# An antibody Fv against a polymerase beta nucleotidyltransferase domain

The site poses a problem of mixed chemistry: hydrophobic side chains on a helix and a neighbouring strand lie among many acidic residues and a few basic ones. A binder has to cover the nonpolar surface without stranding the charges around it. The target is a polymerase beta nucleotidyltransferase domain-containing protein from a Latescibacteria bacterium.

Target sequence: MFETDVLDRALKARRGQRNRERVALIDHVASALRVCREKYGVREAFIVGSLIFPHRWDHKSDVDVAIGGASNHILDVMKVVEDVVERDVDVIDLDLHMSADRFRKKGMKIYG

Starting Fv: VH: QVQLQQSGPELVKPGASVKISCKASGYTSDDGYSSWVKQRPGEGPEWIGRIDTDNGKISSTGKFKDKATLTADKSSNTAYIHLSSLTSEDSAVYFCARSLGPFTLAYWGQGTTLTVSS VL: DIQMTQSPASLSASVGEAVTITCRLSENVYVRVAWYQQKQGKSPQLLVYRASTLFEGVPSRFSGSGSGTQFSLKINSLQPEDFGTYYCQHIKNRLYTFGGGTKLEIK

This is the structural model for those sequences.
Amino acid sequence: MFETDVLDRALKARRGQRNRERVALIDHVASALRVCREKYGVREAFIVGSLIFPHRWDHKSDVDVAIGGASNHILDVMKVVEDVVERDVDVIDLDLHMSADRFRKKGMKIYG
Amino acid sequence: QVQLQQSGPELVKPGASVKISCKASGYTSDDGYSSWVKQRPGEGPEWIGRIDTDNGKISSTGKFKDKATLTADKSSNTAYIHLSSLTSEDSAVYFCARSLGPFTLAYWGQGTTLTVSS
Amino acid sequence: DIQMTQSPASLSASVGEAVTITCRLSENVYVRVAWYQQKQGKSPQLLVYRASTLFEGVPSRFSGSGSGTQFSLKINSLQPEDFGTYYCQHIKNRLYTFGGGTKLEIK
């Protein structure tokens, strides 16, 4: 049993825990976005940014979401998601964004 | 159009308590925060804290933890700040404000002048 | 603690000139910055939120820019009603902090 083996297992365990935290956060964001569908009539929703990429996310990462059909409720959606995840959230309005199709194509679709 | 009407000026002695009210009208959405801001003469605004008027959840700075208590009455669209154990350092104008989401202070009351004088 | 520096502290300009006010932060707040105008004896009034979004009813001569740690408010073609004190504000970890202010005086 070599010291290198102990280090390798410790690093793998940390990566596994970080990924479980990331997936749990995705579930919380998705749940918050479904509340926004019911409350504000959001027609489509995506998680975007580092949260959907295991190698790019860490516990300091912000949460980014993209929504369509709710331009009058962007800040309301931001409030609901921030209250659930207790970290900074940015909301992209797919109805107004020049690169909206890129977010739809690359994002994790939650509904719509 | 959102309008915030605050209760009138207060002149109180040190050690007393005061409750300032802020009634919202013309607002059709219940989603938002009521914030309180302190401003002493010649100084910039200082955010005290906010209350979610729908569920009562509060966020505030630690500086005001033992000084200020925020409450809200959803049925009357009124937010309150209770200031206790007043000293001359508490003399200021106190503003209420309603936010756009978690982020900005979009609508402001007229301010309530509190004077703490021995 | 996040450090916030608003500059300049005071500024004199003539009607018709353009001015720029800057706000710098010690930490990245992305676009979570707002700008306010406060006239003597009045409450603050929102001008810009999310760094660059103009609030309803604010004249188009006002504009905001920036992201991350540095933000600016520009006023093109100053009007007599624009004098007063300007504040930047950031939100981080759901706490609101105002800058030190810029007093704008008309020459």

All structures and outcomes here are computed, and none has been tested experimentally. Numbering runs sequentially along each chain, not by an antibody scheme. Binder residues are labelled heavy-chain or light-chain, and unlabelled residues are the target's. The starting Fv is the first lead.

## CDR-H2 and the light-chain rim

With heavy-chain D to E at position 52, the predicted hold on the target loosens. In the current lead, this CDR-H2 aspartate forms a salt bridge with K79 while lying near the like charge of D83. The design has no reliable pose, but a longer acid may balance those neighbours less well.

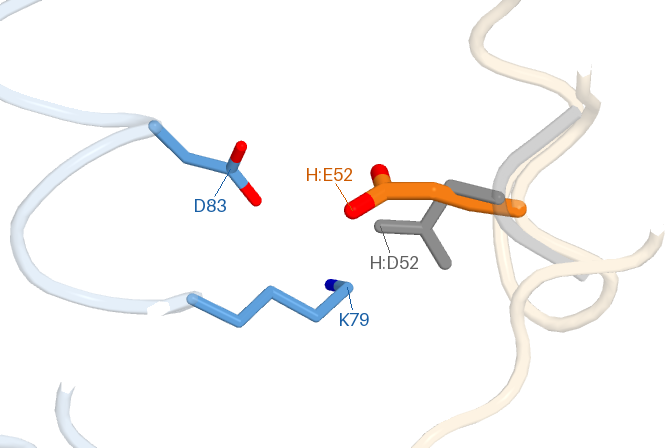
Heavy-chain D to E at 52, overlaid on the earlier pose near K79 and D83, with the old side chain gray, the new orange and target residues blue. Only one of the repeated predictions is pictured each time, with dashes for its possible hydrogen bonds; the description keeps to bonds found in a majority of the models.

Light-chain Y to Q at position 30 and Y to I at position 49, placed in the current lead, shift predicted binding unfavorably. The first tyrosine has no steady contact, while the second, in the framework, rests against L75. Losing that aromatic cover could matter, but the pose is uncertain and the effects are inseparable.

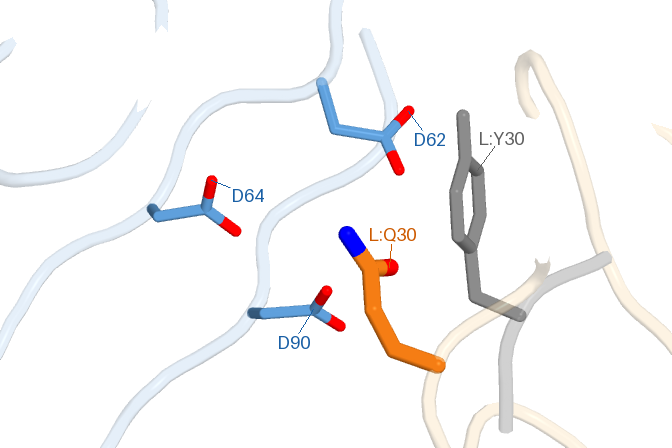
Light-chain Y to Q at 30, with D62, D64 and D90.

The design with light-chain Y to V at position 30 and R to D at position 94 is predicted to bind far worse. The CDR-L3 arginine lies against E86, so an aspartate might repel this acidic loop. No dependable pose confirms that.

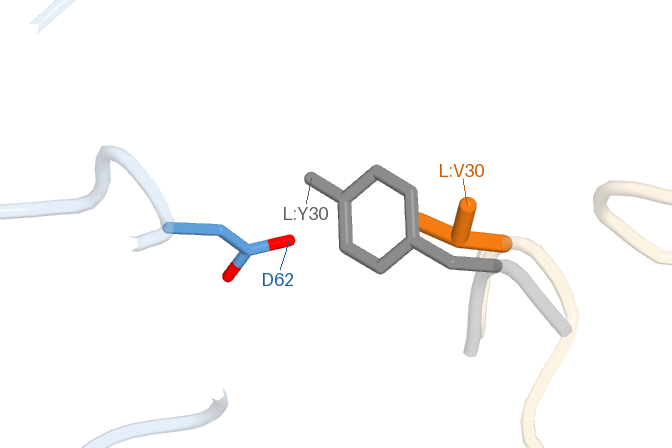
Light-chain Y to V at 30, overlaid on the earlier pose near D62.

With light-chain V to N at position 31 and K to H at position 92, the modelled hold loosens sharply. The valine makes no lasting contact, whereas the lysine pairs with D88. Shorter, mostly neutral histidine is a poor replacement in a salt bridge, though either substitution could be responsible and the pose is unresolved.

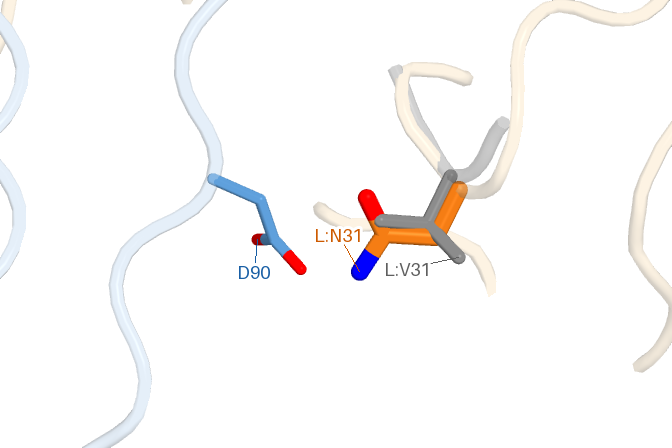
Light-chain V to N at 31, overlaid on the earlier pose near D90.

## Heavy-chain loops along the helix

Heavy-chain L to R at position 100 and G to R at position 101 shift computed binding unfavorably. Both original CDR-H3 residues graze L75, and the glycine also brushes K79. Bulky cations plausibly suit neither neighbour, although the design cannot be placed confidently.

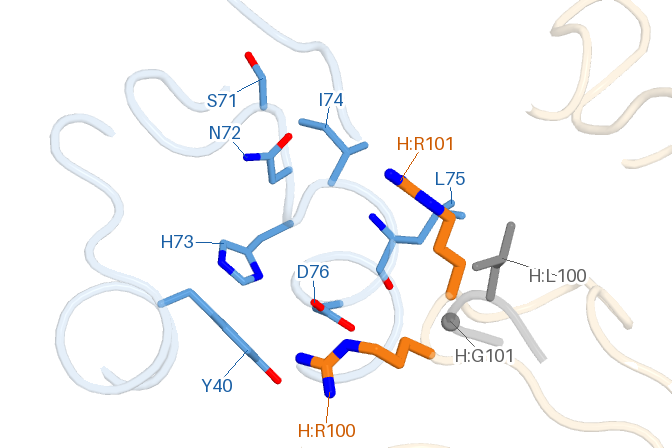
Heavy-chain L to R at 100 and G to R at 101, overlaid on the earlier pose near Y40, I74, L75 and D76.

Predicted binding improves with heavy-chain D to T at position 30. The CDR-H1 aspartate has no steady partner, but threonine settles against D76, and heavy-chain D31 gains a backbone hydrogen bond to D76. Removing a negative charge probably eases the approach to this acid. This design becomes the current lead.

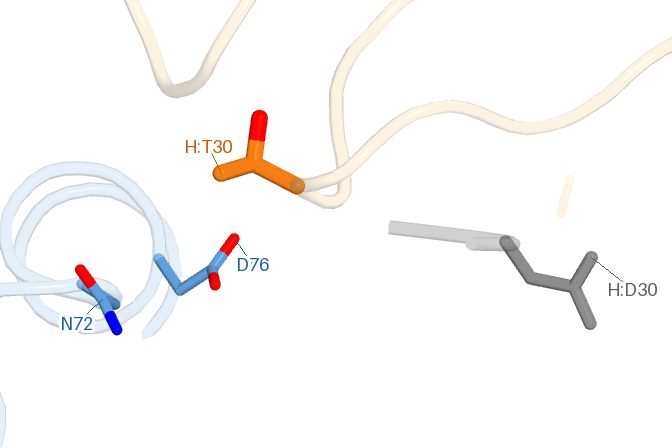
Heavy-chain D to T at 30, with the old binder overlaid on the new pose near N72 and D76.

With heavy-chain F to Y at position 103, the predicted hold tightens. The ring stays against M78, and the added hydroxyl hydrogen-bonds to the V89 backbone. Heavy-chain R50 gains a salt bridge with E82, and light-chain R32 with D62 and D90. Meanwhile, heavy-chain T30 and D31 let go of D76, and the latter loses its hydrogen bond to Y40. The substitution is carried forward.

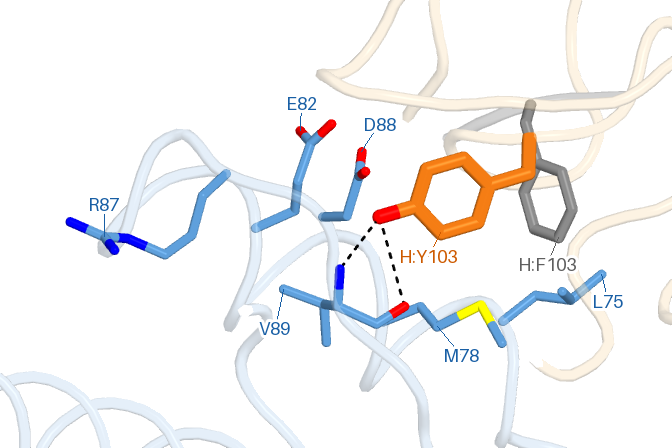
Heavy-chain F to Y at 103, with M78, E82 and V89.

Heavy-chain P to F at position 102, placed in the current lead, shifts modelled binding strongly for the worse. Proline fits against M78 and K79 and restrains the CDR-H3 backbone. Phenylalanine may disturb both fit and loop shape, though no trustworthy pose emerges.

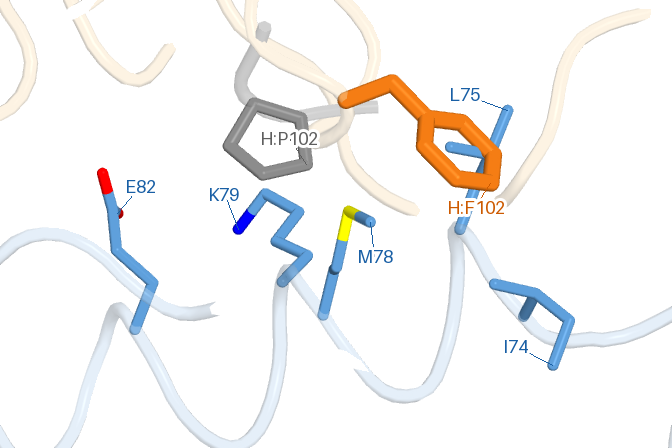
Heavy-chain P to F at 102, overlaid on the earlier pose near M78, K79 and E82.

## The helix and the adjoining acidic loop

The design with heavy-chain Y to K at position 33 and light-chain R to L at position 32 is predicted to be severely impaired. The tyrosine lies along K79 and hydrogen-bonds to D83, while the arginine pairs with D62, D88 and D90. Lysine could repel K79, and leucine cannot offset those acids. The pose is uncertain, and either change could explain the loss.

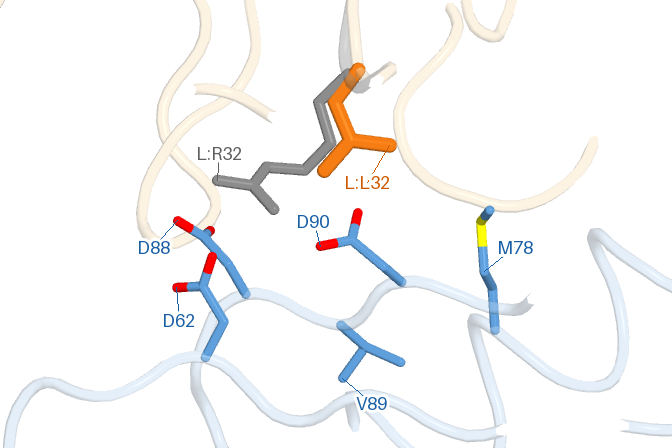
Light-chain R to L at 32, overlaid on the earlier pose near D62, D88 and D90.

With heavy-chain P to S at position 102 and light-chain K to R at position 92, the expected hold loosens greatly, leaving no reliable pose. The lysine only skims D88 in the current lead, and arginine preserves its charge. Serine gives up proline's rigidity and nonpolar surface against M78 and K79, making it the likelier, unproven cause.

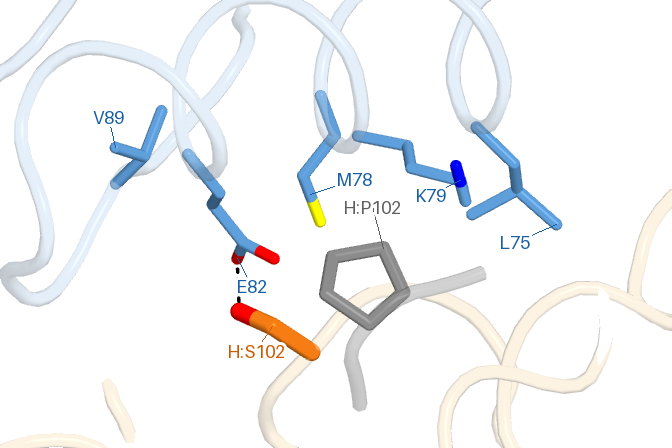
Heavy-chain P to S at 102, with M78, K79 and E82.

Heavy-chain Y to F at position 103 and light-chain I to Y at position 91 shift predicted binding favorably. The restored phenylalanine keeps M78 but gives up the V89 hydrogen bond. Where isoleucine only grazes D88, the new tyrosine rests on E82 and hydrogen-bonds to it, perhaps compensating. Heavy-chain D31 gains hydrogen bonds to Y40 and, through the backbone, K79, while light-chain R50 leaves M78 and light-chain R94 leaves R87. Both substitutions enter the current lead.

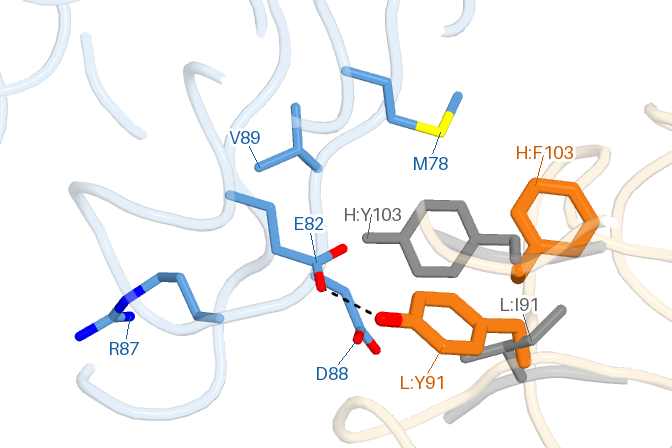
Heavy-chain Y to F at 103 and light-chain I to Y at 91, with M78, E82, D88 and V89.

Computed binding improves with heavy-chain S to D at position 99 and T to V at position 104. Neither residue at 99 holds a steady contact. Valine, shaped like threonine but nonpolar, turns a glancing touch on L75 into close packing. Heavy-chain F103 also reaches L75, and light-chain R32 and Y91 close on M78, while heavy-chain D31 loses its bond to K79. Better hydrophobic burial is a plausible reason, but neither substitution is isolated. Both are kept.

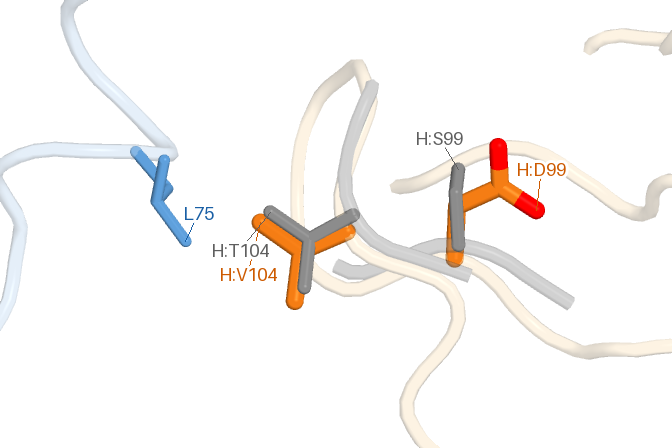
Heavy-chain S to D at 99 and T to V at 104, with L75.

With light-chain K to R at position 92, the predicted hold is essentially unchanged, and the current lead stands. Arginine replaces faint contacts to D62 and D88 with a D88 salt bridge, yet this brings no clear gain. Its neutrality here further implicates heavy-chain S102 in the earlier pairing, although the background differs.

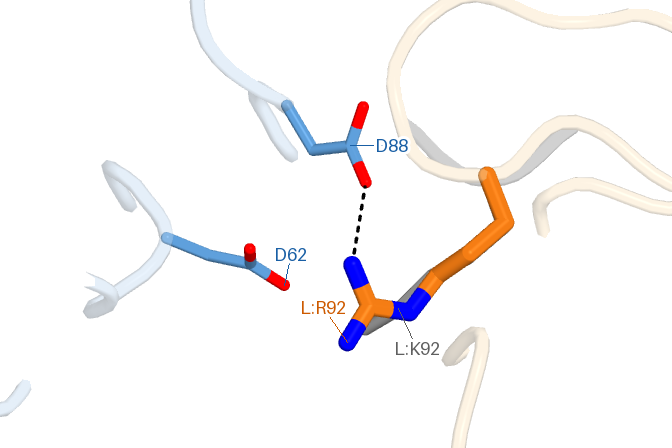
Light-chain K to R at 92, with D62 and D88.

## L75 and the flanking contacts

Heavy-chain L to T at position 100, placed in the current lead, shifts predicted binding sharply for the worse. Leucine now sits firmly on L75, whereas the smaller, polar threonine only brushes L75 and D76. Light-chain Y30 also loses I92, and a new salt bridge from light-chain K92 to D88 does not make up the difference. Lost nonpolar cover is the likely cause.

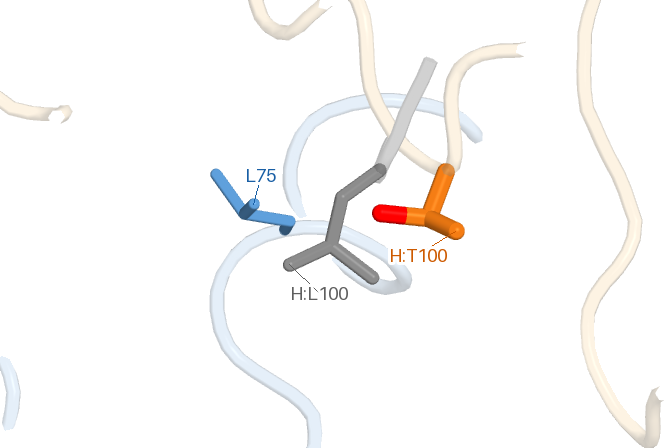
Heavy-chain L to T at 100, with L75.

The design with heavy-chain Y to N at position 33 and light-chain V to N at position 29 is greatly impaired in modelled binding. Asparagine at 33 scarcely reaches K79 and lacks the D83 hydrogen bond, while the one at 29 loses a faint D90 contact. Heavy-chain R50 releases E82, and light-chain R32 and Y91 leave M78. The missing tyrosine is the stronger suspect, but it is not tested alone.

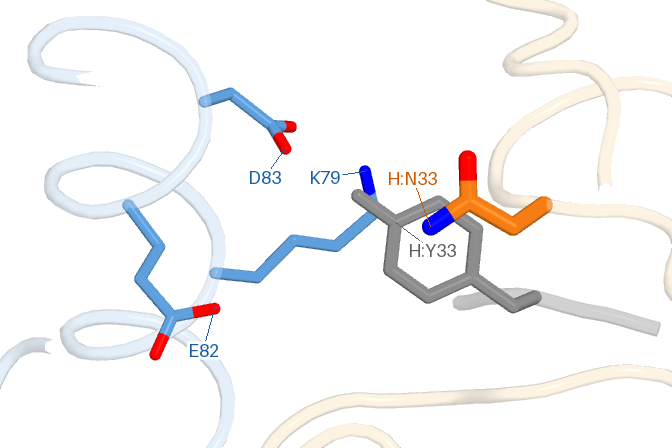
Heavy-chain Y to N at 33, with K79, E82 and D83.

With heavy-chain L to V at position 100 and light-chain R to E at position 94, the predicted hold loosens drastically. Valine may fall short of L75. The arginine lies against E82, E86 and R87, with backbone-mediated hydrogen bonds to E86 and D88, so glutamate would bring acid among acids. Without a credible pose, both explanations remain tentative.

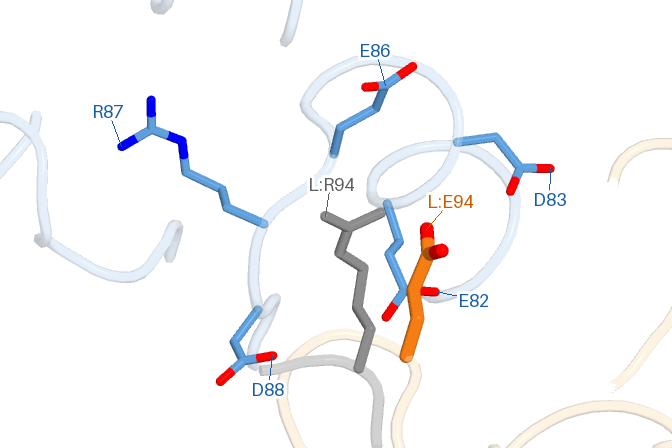
Light-chain R to E at 94, overlaid on the earlier pose near E82, E86, R87 and D88.

## What the site asks of a binder

The best design overall carries heavy-chain T30, D99 and V104 and light-chain Y91, with heavy-chain F103 restored. It is predicted to bind far better than the start, with a confidently modelled interface.

Final Fv: VH: QVQLQQSGPELVKPGASVKISCKASGYTSTDGYSSWVKQRPGEGPEWIGRIDTDNGKISSTGKFKDKATLTADKSSNTAYIHLSSLTSEDSAVYFCARDLGPFVLAYWGQGTTLTVSS VL: DIQMTQSPASLSASVGEAVTITCRLSENVYVRVAWYQQKQGKSPQLLVYRASTLFEGVPSRFSGSGSGTQFSLKINSLQPEDFGTYYCQHYKNRLYTFGGGTKLEIK

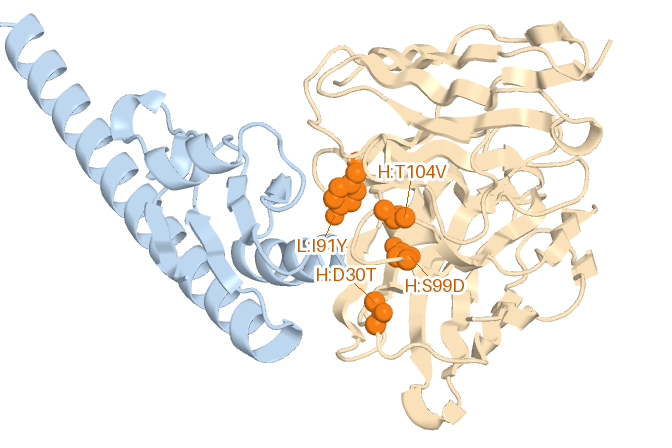
The final complex, with the target pale blue, the binder pale orange and side chains that differ from the start as orange spheres.

The predictions favor nonpolar cover over L75 and M78: leucine at heavy-chain 100, proline at 102, an aromatic ring at 103 and valine at 104, flanked by light-chain Y49. Tyrosines at heavy-chain 33 and light-chain 91 combine packing with hydrogen bonds to D83 and E82, respectively.

Around this core, the favored design matches charges. Heavy-chain D31 and D52 meet K39 and K79, heavy-chain R50 and K57 meet E82 and E86, and light-chain R32 and R94 face the acidic loops and strand. Neutral threonine is preferred to aspartate at heavy-chain 30, while light-chain 92 accepts lysine or arginine.

The predictions argue against shrinking heavy-chain L100, replacing heavy-chain P102 or lengthening heavy-chain D52. With less certainty, since these changes come only in pairs, they also disfavor removing heavy-chain Y33 or light-chain R32, crowding L75 with arginines, or placing an acid at light-chain 94.